# Editing a nanobody against a ketosteroid isomerase homolog

The target is a ketosteroid isomerase homolog from Sphingomonadales.

Target sequence: MKKYQLSCALLIASLPAATPVAANHAAAEAMAADTRLIIDWGTAWKRHFEAGDTEKLRDMYEPDAVLMANGAPPKTGVDDILEFLGRNKKAGNQVTIDFANEDITIDGKYGYLTARYWMTITPPGARPINVMGRSFLVYKKGDDGRWRLWRDMDNQAPDVRAEDRPGR

Starting nanobody, numbered sequentially along the chain: QVQLVESGGGLVQAGDSLRLSCAASGRTSSLFSMGWFRQAPGKERERVASIYLKYGITDYADSVKGRFTISRDNAKRTLYLQMNTLKPEDTAVYYCAAIARGKPQYWGQGTQVTVSS

Computed backbone of the complex, before any changes:
Amino acid sequence: MKKYQLSCALLIASLPAATPVAANHAAAEAMAADTRLIIDWGTAWKRHFEAGDTEKLRDMYEPDAVLMANGAPPKTGVDDILEFLGRNKKAGNQVTIDFANEDITIDGKYGYLTARYWMTITPPGARPINVMGRSFLVYKKGDDGRWRLWRDMDNQAPDVRAEDRPGR
Amino acid sequence: QVQLVESGGGLVQAGDSLRLSCAASGRTSSLFSMGWFRQAPGKERERVASIYLKYGITDYADSVKGRFTISRDNAKRTLYLQMNTLKPEDTAVYYCAAIARGKPQYWGQGTQVTVSS
């Protein structure tokens, strides 16, 4: 038996260790990319909501989305949600809102977000109204790669303090 | 309980760099996100940068994108803000903040950054 056969066999031994690590990195990178998209979704939503530009919000929602605002009946379907979200512009109110995300979890085509919110509504010639609390949001990733809001629930929460607001 | 202590502020000239640090102590394993905020005199506090600790996802205010970099050293439990190409409008008290589920938001006491023309 020739020495070269033993030498070649010993040199070919180490492929498998790299493949599982590369697969785990790819999955983690995909989850990080989806988390980025949901964070950017929130930034865009805030901009459009504060401007009262509800038509730019339409493609940010699932057609069958449900909004469950604290103390109010649910808004079912994107049309009812956008009518509700546009109410301040229709009334001539100024509105600002800020968020602080507490957690974002990706599980396949679903994303789960817990965030604190601070909202100020200022009617024309009247004192501001401040509302704050916690939101729980469920997103779906469509076949087009876009994340859309599917379920939106919030309540007032005493641990969300006015002094913790990011923008003030 | 989490305690946050900022350092690294000072007086610099426009175009200079500074690196801010925020040492976190206490029960830091419960933190989900951290960030840097700033407040100039007579203005409201604004978000500068944030980091979501699970995947290290960063986010920046438009006014600092490309100039500032947030990062975290998990082993040292320290948050950093690298501020490059500083402008006079970056003059503010800079605050470190952190969020844990079910707790009030944690704040540091702040560090002054002054950028002269």
């Amino acid at each position: 038996m020739k020495k070269y056969q033993l030498s070649c066999a010993l040199l070919i031994a180490s492929l498998p260790a790299a493949t599982p690590v590369a697969a785990n990195h790819a999955a983690a990178e995909a989850m990080a990319a989806d988390t980025r998209l949901i964070i950017d979704w929130g930034t865009a939503w805030k901009r459009h909501f504060e401007a009262g530009d509800t038509e730019k919000l339409r493609d940010m929602y699932e057609p069958d989305a449900v909004l469950m605002a604290n103390g109010a009946p649910p808004k079912t379907g994107v049309d009812d949600i956008l009518e509700f979200l546009g109410r301040n512009k229709k009334a001539g109110n100024q509105v600002t809102i800020d968020f602080a995300n507490e957690d974002i979890t990706i599980d396949g085509k679903y994303g789960y977000l817990t965030a604190r919110y601070w909202m100020t509504i200022t009617p024309p010639g009247a004192r501001p109204i401040n509302v704050m609390g916690r939101s729980f949001l469920v997103y779906k990733k469509g076949d087009d790669g876009r994340w859309r809001l599917w379920r939106d629930m919030d309540n007032q929460a005493p641990d969300v303090r006015a002094e913790d607001r990011p923008g003030r | 309980q989490v305690q946050l202590v900022e350092s690294g502020g000072g007086l610099v000239q426009a175009g200079d760099s500074l690196r801010l640090s925020c040492a976190a102590s206490g029960r830091t394993s419960s933190l989900f996100s951290m960030g840097w905020f700033r407040q100039a005199p007579g203005k409201e506090r604004e978000r500068v940068a944030s980091i979501y600790l699970k995947y290290g996802i960063t986010d920046y205010a438009d006014s600092v994108k490309g100039r500032f970099t947030i990062s975290r050293d998990n082993a040292k439990r320290t948050l950093y803000l690298q501020m490059n190409t500083l402008k006079p409008e970056d003059t503010a008290v800079y605050y470190c903040a952190a969020i844990a589920r079910g707790k009030p938001q944690y704040w540091g006491q702040g560090t002054q950054v002054t950028v002269s023309s």

All structures and outcomes here are computed predictions, and none has been tested at the bench.

## 1. Tyrosine 52 to glycine, alanine 100 to phenylalanine

In the binder's CDR2, Tyr52 rests against target Ile39 and hydrogen-bonds to target Asn101. In CDR3, the backbone of Ala100 bonds to target Arg116. For this pair of edits, the predicted binding verdict is strongly unfavorable.

No reliable binding pose emerges. Removing one ring may leave a gap, and adding another may cause crowding, but the two effects cannot be separated.

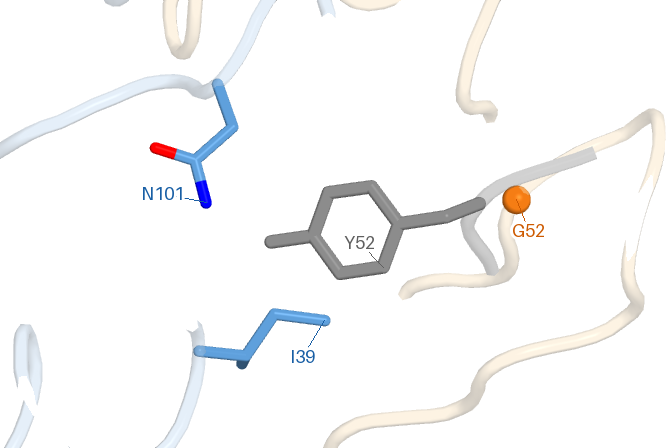
Tyrosine 52 to glycine is overlaid on the earlier pose, with the old side chain gray, the new residue orange, and target Ile39 and Asn101 blue. Dashes in these pictures mark polar contacts in a single prediction; the text follows the consensus of the predictions, so the two can differ.

## 2. Threonine 58 to glutamate

Binder Thr58, in CDR2, hydrogen-bonds through its backbone to target Arg36. The edit is predicted to destabilize the complex greatly.

The binder's placement becomes uncertain. An acid near an arginine sounds attractive, but binder Asp59 already pairs with Arg36, and a second negative charge may repel the first.

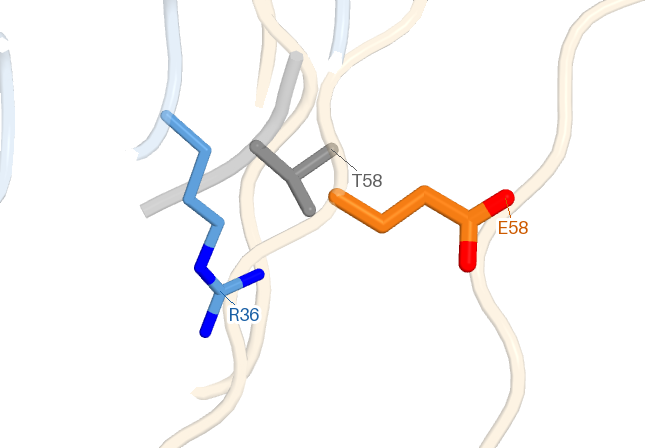
Threonine 58 to glutamate is shown with target Arg36.

## 3. Proline 104 to isoleucine

Pro104, in the binder's CDR3, lies against target Arg161. This variant is expected to bind far worse than the running best.

Its contacts cannot be assigned with confidence. A bulky, branched side chain may suit this part of the loop poorly.

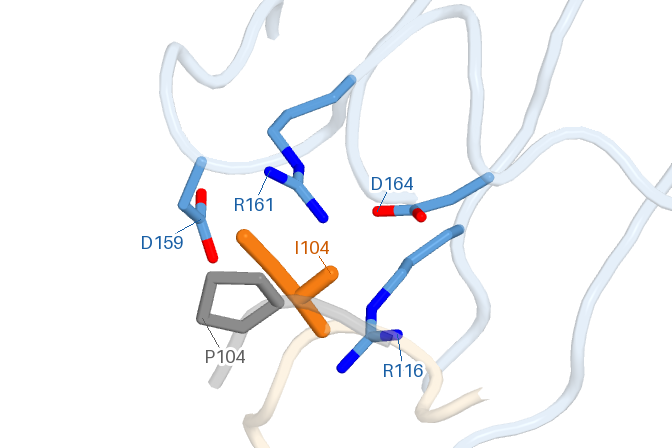
Proline 104 to isoleucine appears among target Arg116, Asp159, Arg161 and Asp164.

## 4. Phenylalanine 32 to asparagine, glutamine 105 to lysine

Binder Phe32, in CDR1, covers target Glu102 and Asp103, while Gln105, in CDR3, makes backbone hydrogen bonds to target Arg161 and Asp164. Computed affinity declines sharply relative to the running best.

The complex has no dependable geometry. The lost aromatic surface could be responsible, as could a lysine placed near target arginines.

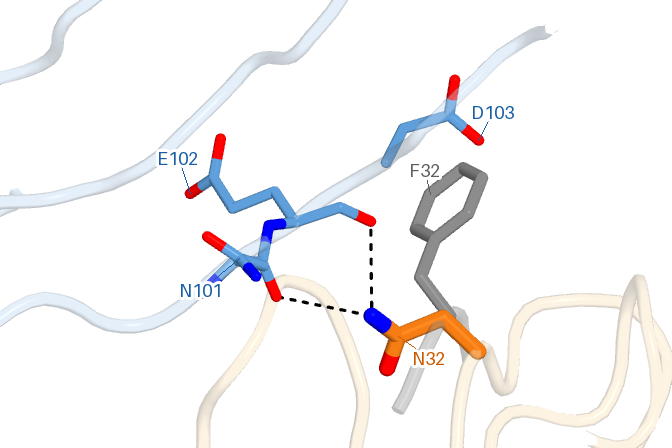
Phenylalanine 32 to asparagine is shown beside target Asn101, Glu102 and Asp103.

## 5. Phenylalanine 32 to arginine, threonine 58 to aspartate

These edits replace the binder's ring on target Glu102 and Asp103, and its threonine beside target Arg36. They are estimated to diminish binding severely, so the starting design remains the running best.

Again the pose is unresolved. Both edits offer a charge opposite to that of their target neighbors, which is apparently not enough.

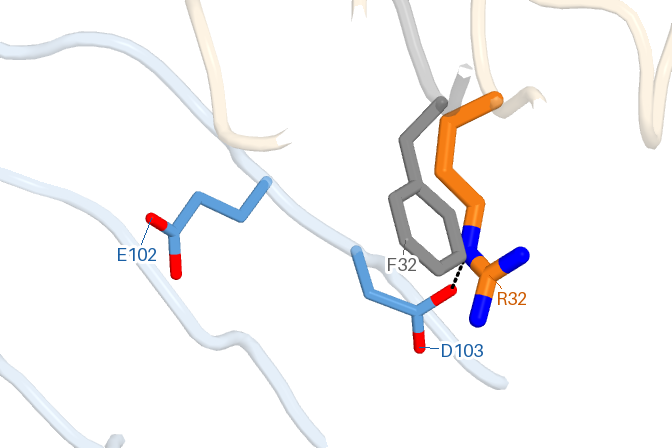
Phenylalanine 32 to arginine is shown with target Glu102 and Asp103.

## 6. Glutamine 105 to asparagine

Binder Gln105 leans on target Asp164 and bonds through its backbone to that residue and Arg161. Carrying asparagine, the binder is improved in predicted binding and becomes the running best.

Asn105 keeps the Asp164 contacts, drops the Arg161 bond and hydrogen-bonds to target Arg116, which loses its bonds to binder Ala100 and Lys103. Binder Phe32 gains contact with target Asn101 and Ile104, and binder Arg101 with target Glu102. An amide one carbon shorter may let the loops settle more closely onto the target's strands.

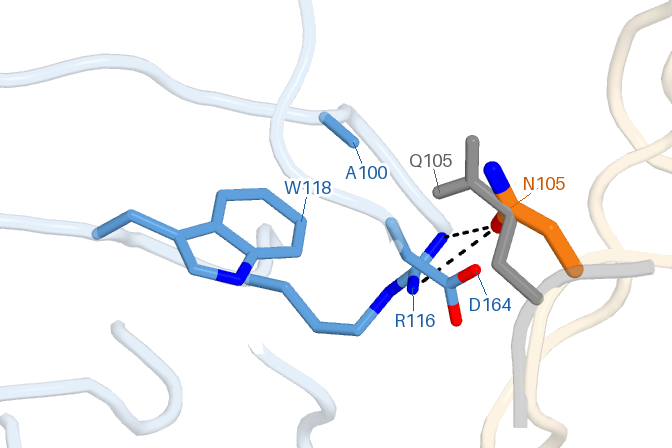
Glutamine 105 to asparagine appears with target Ala100, Arg116, Trp118 and Asp164.

## 7. Proline 104 to methionine

Binder Pro104 still rests on target Arg161. For methionine here, the computed binding verdict is unfavorable.

Met104 only grazes target Arg116, and CDR3 loses backbone bonds to target Glu102 and Asp164. The long side chain probably displaces the surrounding loop.

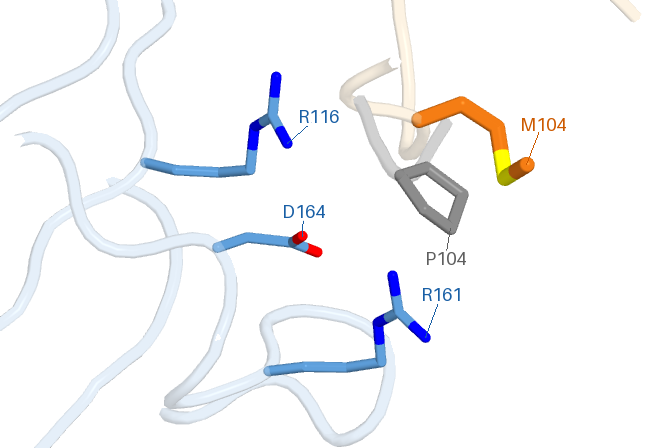
Proline 104 to methionine is shown near target Arg116, Arg161 and Asp164.

## 8. Tyrosine 52 to tryptophan, isoleucine 57 to valine

Binder Tyr52 touches target Ile39 and bonds to Asn101. Its CDR2 neighbor Ile57 lies along a target helix, at Ala32, Thr35, Arg36 and Ile39. The modelled outcome is a much less stable complex.

No trustworthy arrangement is found. Tryptophan may be too large for the space, or valine too short to cover the helix.

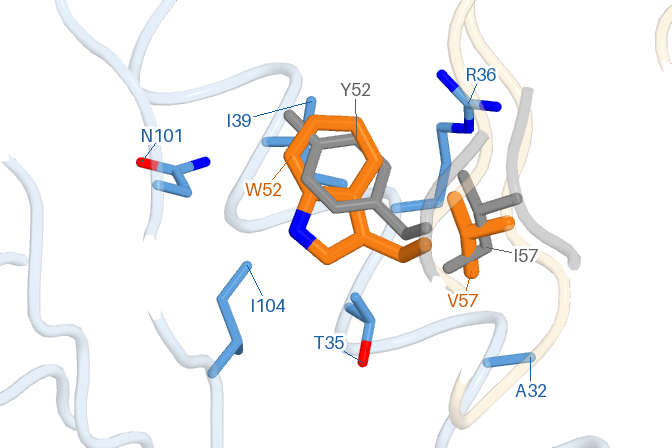
Tyrosine 52 to tryptophan and isoleucine 57 to valine appear with target Ala32, Thr35, Arg36, Ile39, Asn101 and Ile104.

## 9. Arginine 101 to lysine, glycine 102 to phenylalanine

In CDR3, binder Arg101 touches target Glu102 and forms a salt bridge with Asp103. Binder Gly102 bonds through its backbone to target Glu102. This variant is predicted to bind far better, and both edits are carried forward.

Lys101 preserves the salt bridge, while Phe102 keeps the backbone bond and lays its ring on target Thr114. That newly buried surface is a plausible source of the gain, although neither edit is tested alone.

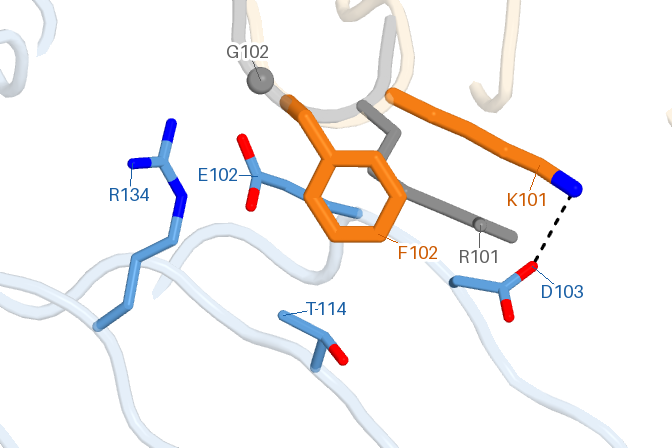
Arginine 101 to lysine and glycine 102 to phenylalanine appear with target Glu102, Asp103, Thr114 and Arg134.

## 10. Tyrosine 52 to isoleucine, phenylalanine 102 to glutamine

Binder Tyr52 spans target Ile39 and Asn101, and binder Phe102 covers target Thr114. Computed affinity falls far below that of the running best.

Ile52 still reaches Ile39 but cannot offer a side-chain hydrogen bond to Asn101. Gln102 retains the backbone bond but leaves Thr114. Either loss, or both, could explain the drop.

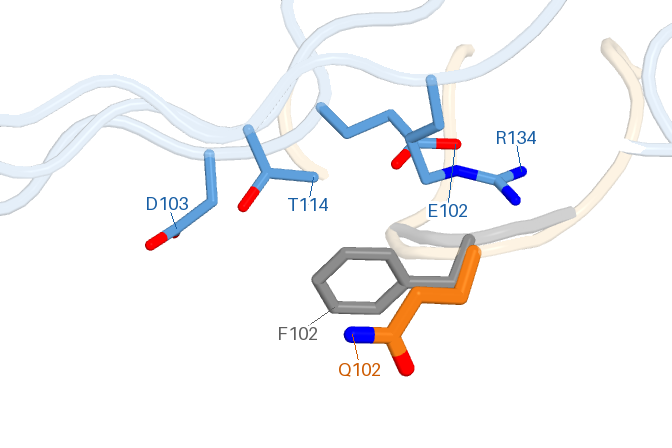
Phenylalanine 102 to glutamine is shown with target Glu102, Asp103, Thr114 and Arg134.

## 11. Asparagine 105 to aspartate

In the running best, Asn105 hydrogen-bonds to target Arg116 and, through its backbone, to Arg161 and Asp164. The edit is estimated to diminish binding.

Asp105 gains a salt bridge to Arg116 but sits close to the negative Asp164. Both backbone bonds disappear, as does binder Pro104's contact with Arg161. Since the side chain's shape hardly changes, repulsion is the likely cause: a new charge has to suit all its neighbors.

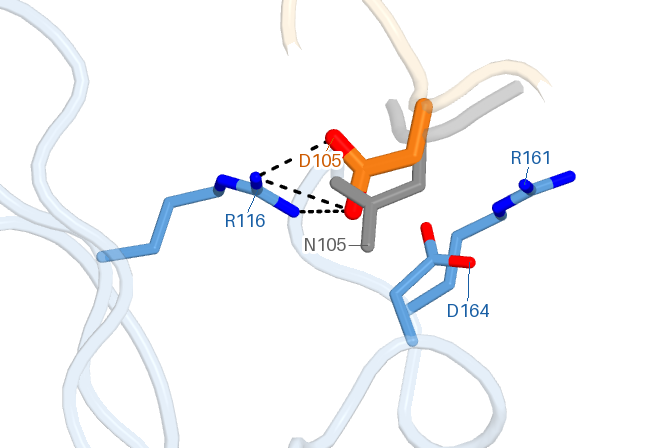
Asparagine 105 to aspartate appears among target Arg116, Arg161 and Asp164.

## 12. Tyrosine 55 to tryptophan, proline 104 to asparagine

Binder Tyr55, in CDR2, sits on target Met31, Ala32 and Thr35, and binder Pro104 meets target Arg161. Carrying both edits, the binder is improved in predicted binding and becomes the running best.

Trp55 trades Met31 for target Ile104, reaching from helix to strand. Asn104 keeps the Arg161 contact, so proline appears dispensable, and binder Phe102 now also presses on target Glu102. The larger ring may help by bridging two surfaces, but the credit belongs to the pair.

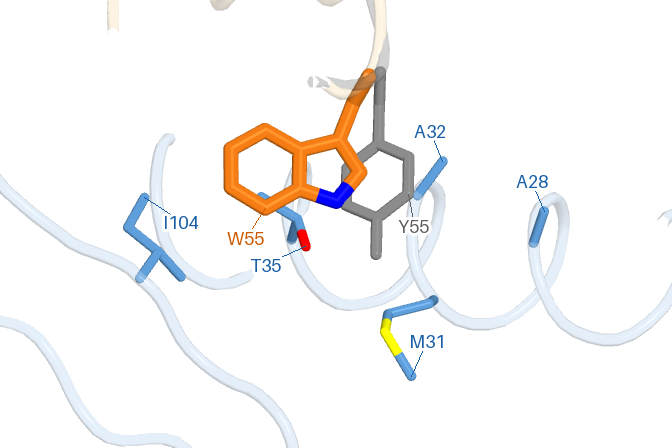
Tyrosine 55 to tryptophan is shown with target Ala28, Met31, Ala32, Thr35 and Ile104.

## 13. Isoleucine 99 to leucine

Binder Ile99, in CDR3, only brushes target Ala100, Asn101 and Arg116. The predicted binding verdict is about neutral, and the running best keeps isoleucine.

Leu99 makes the same faint contacts, suggesting little preference between these isomers. Binder Arg47 gains packing against target Pro166, without evident benefit.

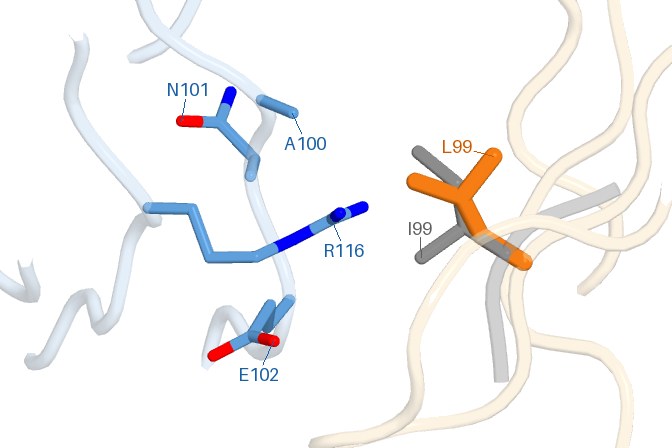
Isoleucine 99 to leucine appears beside target Ala100, Asn101, Glu102 and Arg116.

## 14. Tryptophan 55 to glutamine, aspartate 59 to tryptophan

Binder Trp55 covers target Ala32, Thr35 and Ile104, while Asp59, also in CDR2, now merely skims target Arg36, Ile39 and Thr43. The edits are predicted to destabilize the complex.

Gln55 holds only Thr35, and Trp59 scarcely reaches Thr43. The binder seems to exchange a well-seated ring for one with little to rest on.

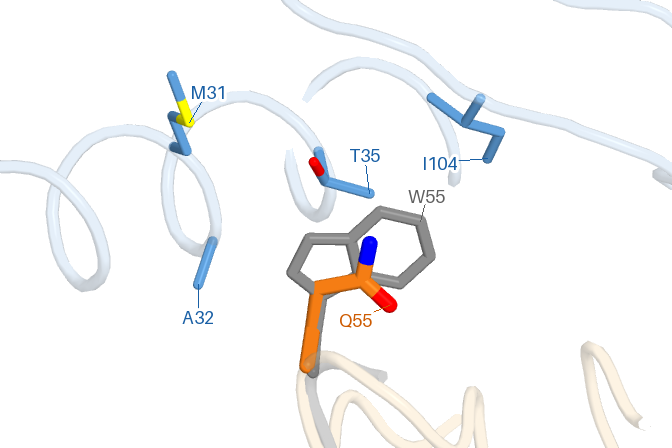
Tryptophan 55 to glutamine is shown with target Met31, Ala32, Thr35 and Ile104.

## 15. Phenylalanine 102 to tyrosine, asparagine 104 to glycine

Binder Phe102 contacts target Glu102 and Thr114, and binder Asn104 touches target Arg161. This variant is expected to bind about as well as the running best and is not carried forward.

Tyr102 gives up the Glu102 contacts but hydrogen-bonds to target Asp103 and Thr114. Gly104 leaves Arg161, and binder Asn105 loses its backbone bond to target Asp164. The gains and losses may cancel.

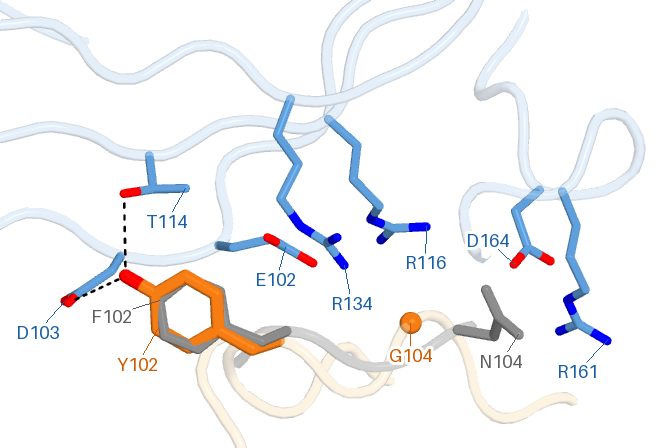
Phenylalanine 102 to tyrosine and asparagine 104 to glycine appear with target residues including Glu102, Asp103, Thr114, Arg161 and Asp164.

## What this target wants from a binder

The best design overall is variant 12, predicted to bind far better than the start. Its new residues are Trp55, Lys101, Phe102, Asn104 and Asn105.

Final sequence: QVQLVESGGGLVQAGDSLRLSCAASGRTSSLFSMGWFRQAPGKERERVASIYLKWGITDYADSVKGRFTISRDNAKRTLYLQMNTLKPEDTAVYYCAAIAKFKNNYWGQGTQVTVSS

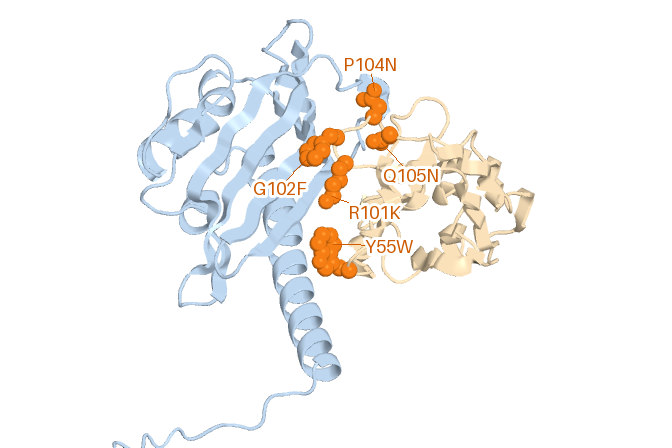
The final complex shows the target in pale blue and the binder in pale orange, with changed side chains as orange spheres.

The predictions favor aromatic binder residues across the target's helix and strands: Phe32 over target residues 101 to 104, Tyr52 between Ile39 and Asn101, Trp55 between Ala32 and Ile104, and phenylalanine or perhaps tyrosine at 102 over Thr114. These preferences come from paired edits, so each is tentative. Binder Ile57 adds hydrophobic contact along the helix, and framework Phe37, Arg47 and Trp107 engage target Pro166 and Asp164.

In CDR3, the favored designs keep a positive residue at 101 facing target Asp103. The best-isolated preference is for a short, neutral amide at binder position 105, between target Arg116 and Asp164.

The predictions argue against acids at binder positions 58 and 105, bulky hydrophobic side chains at 104, and replacing well-seated rings with small or polar residues.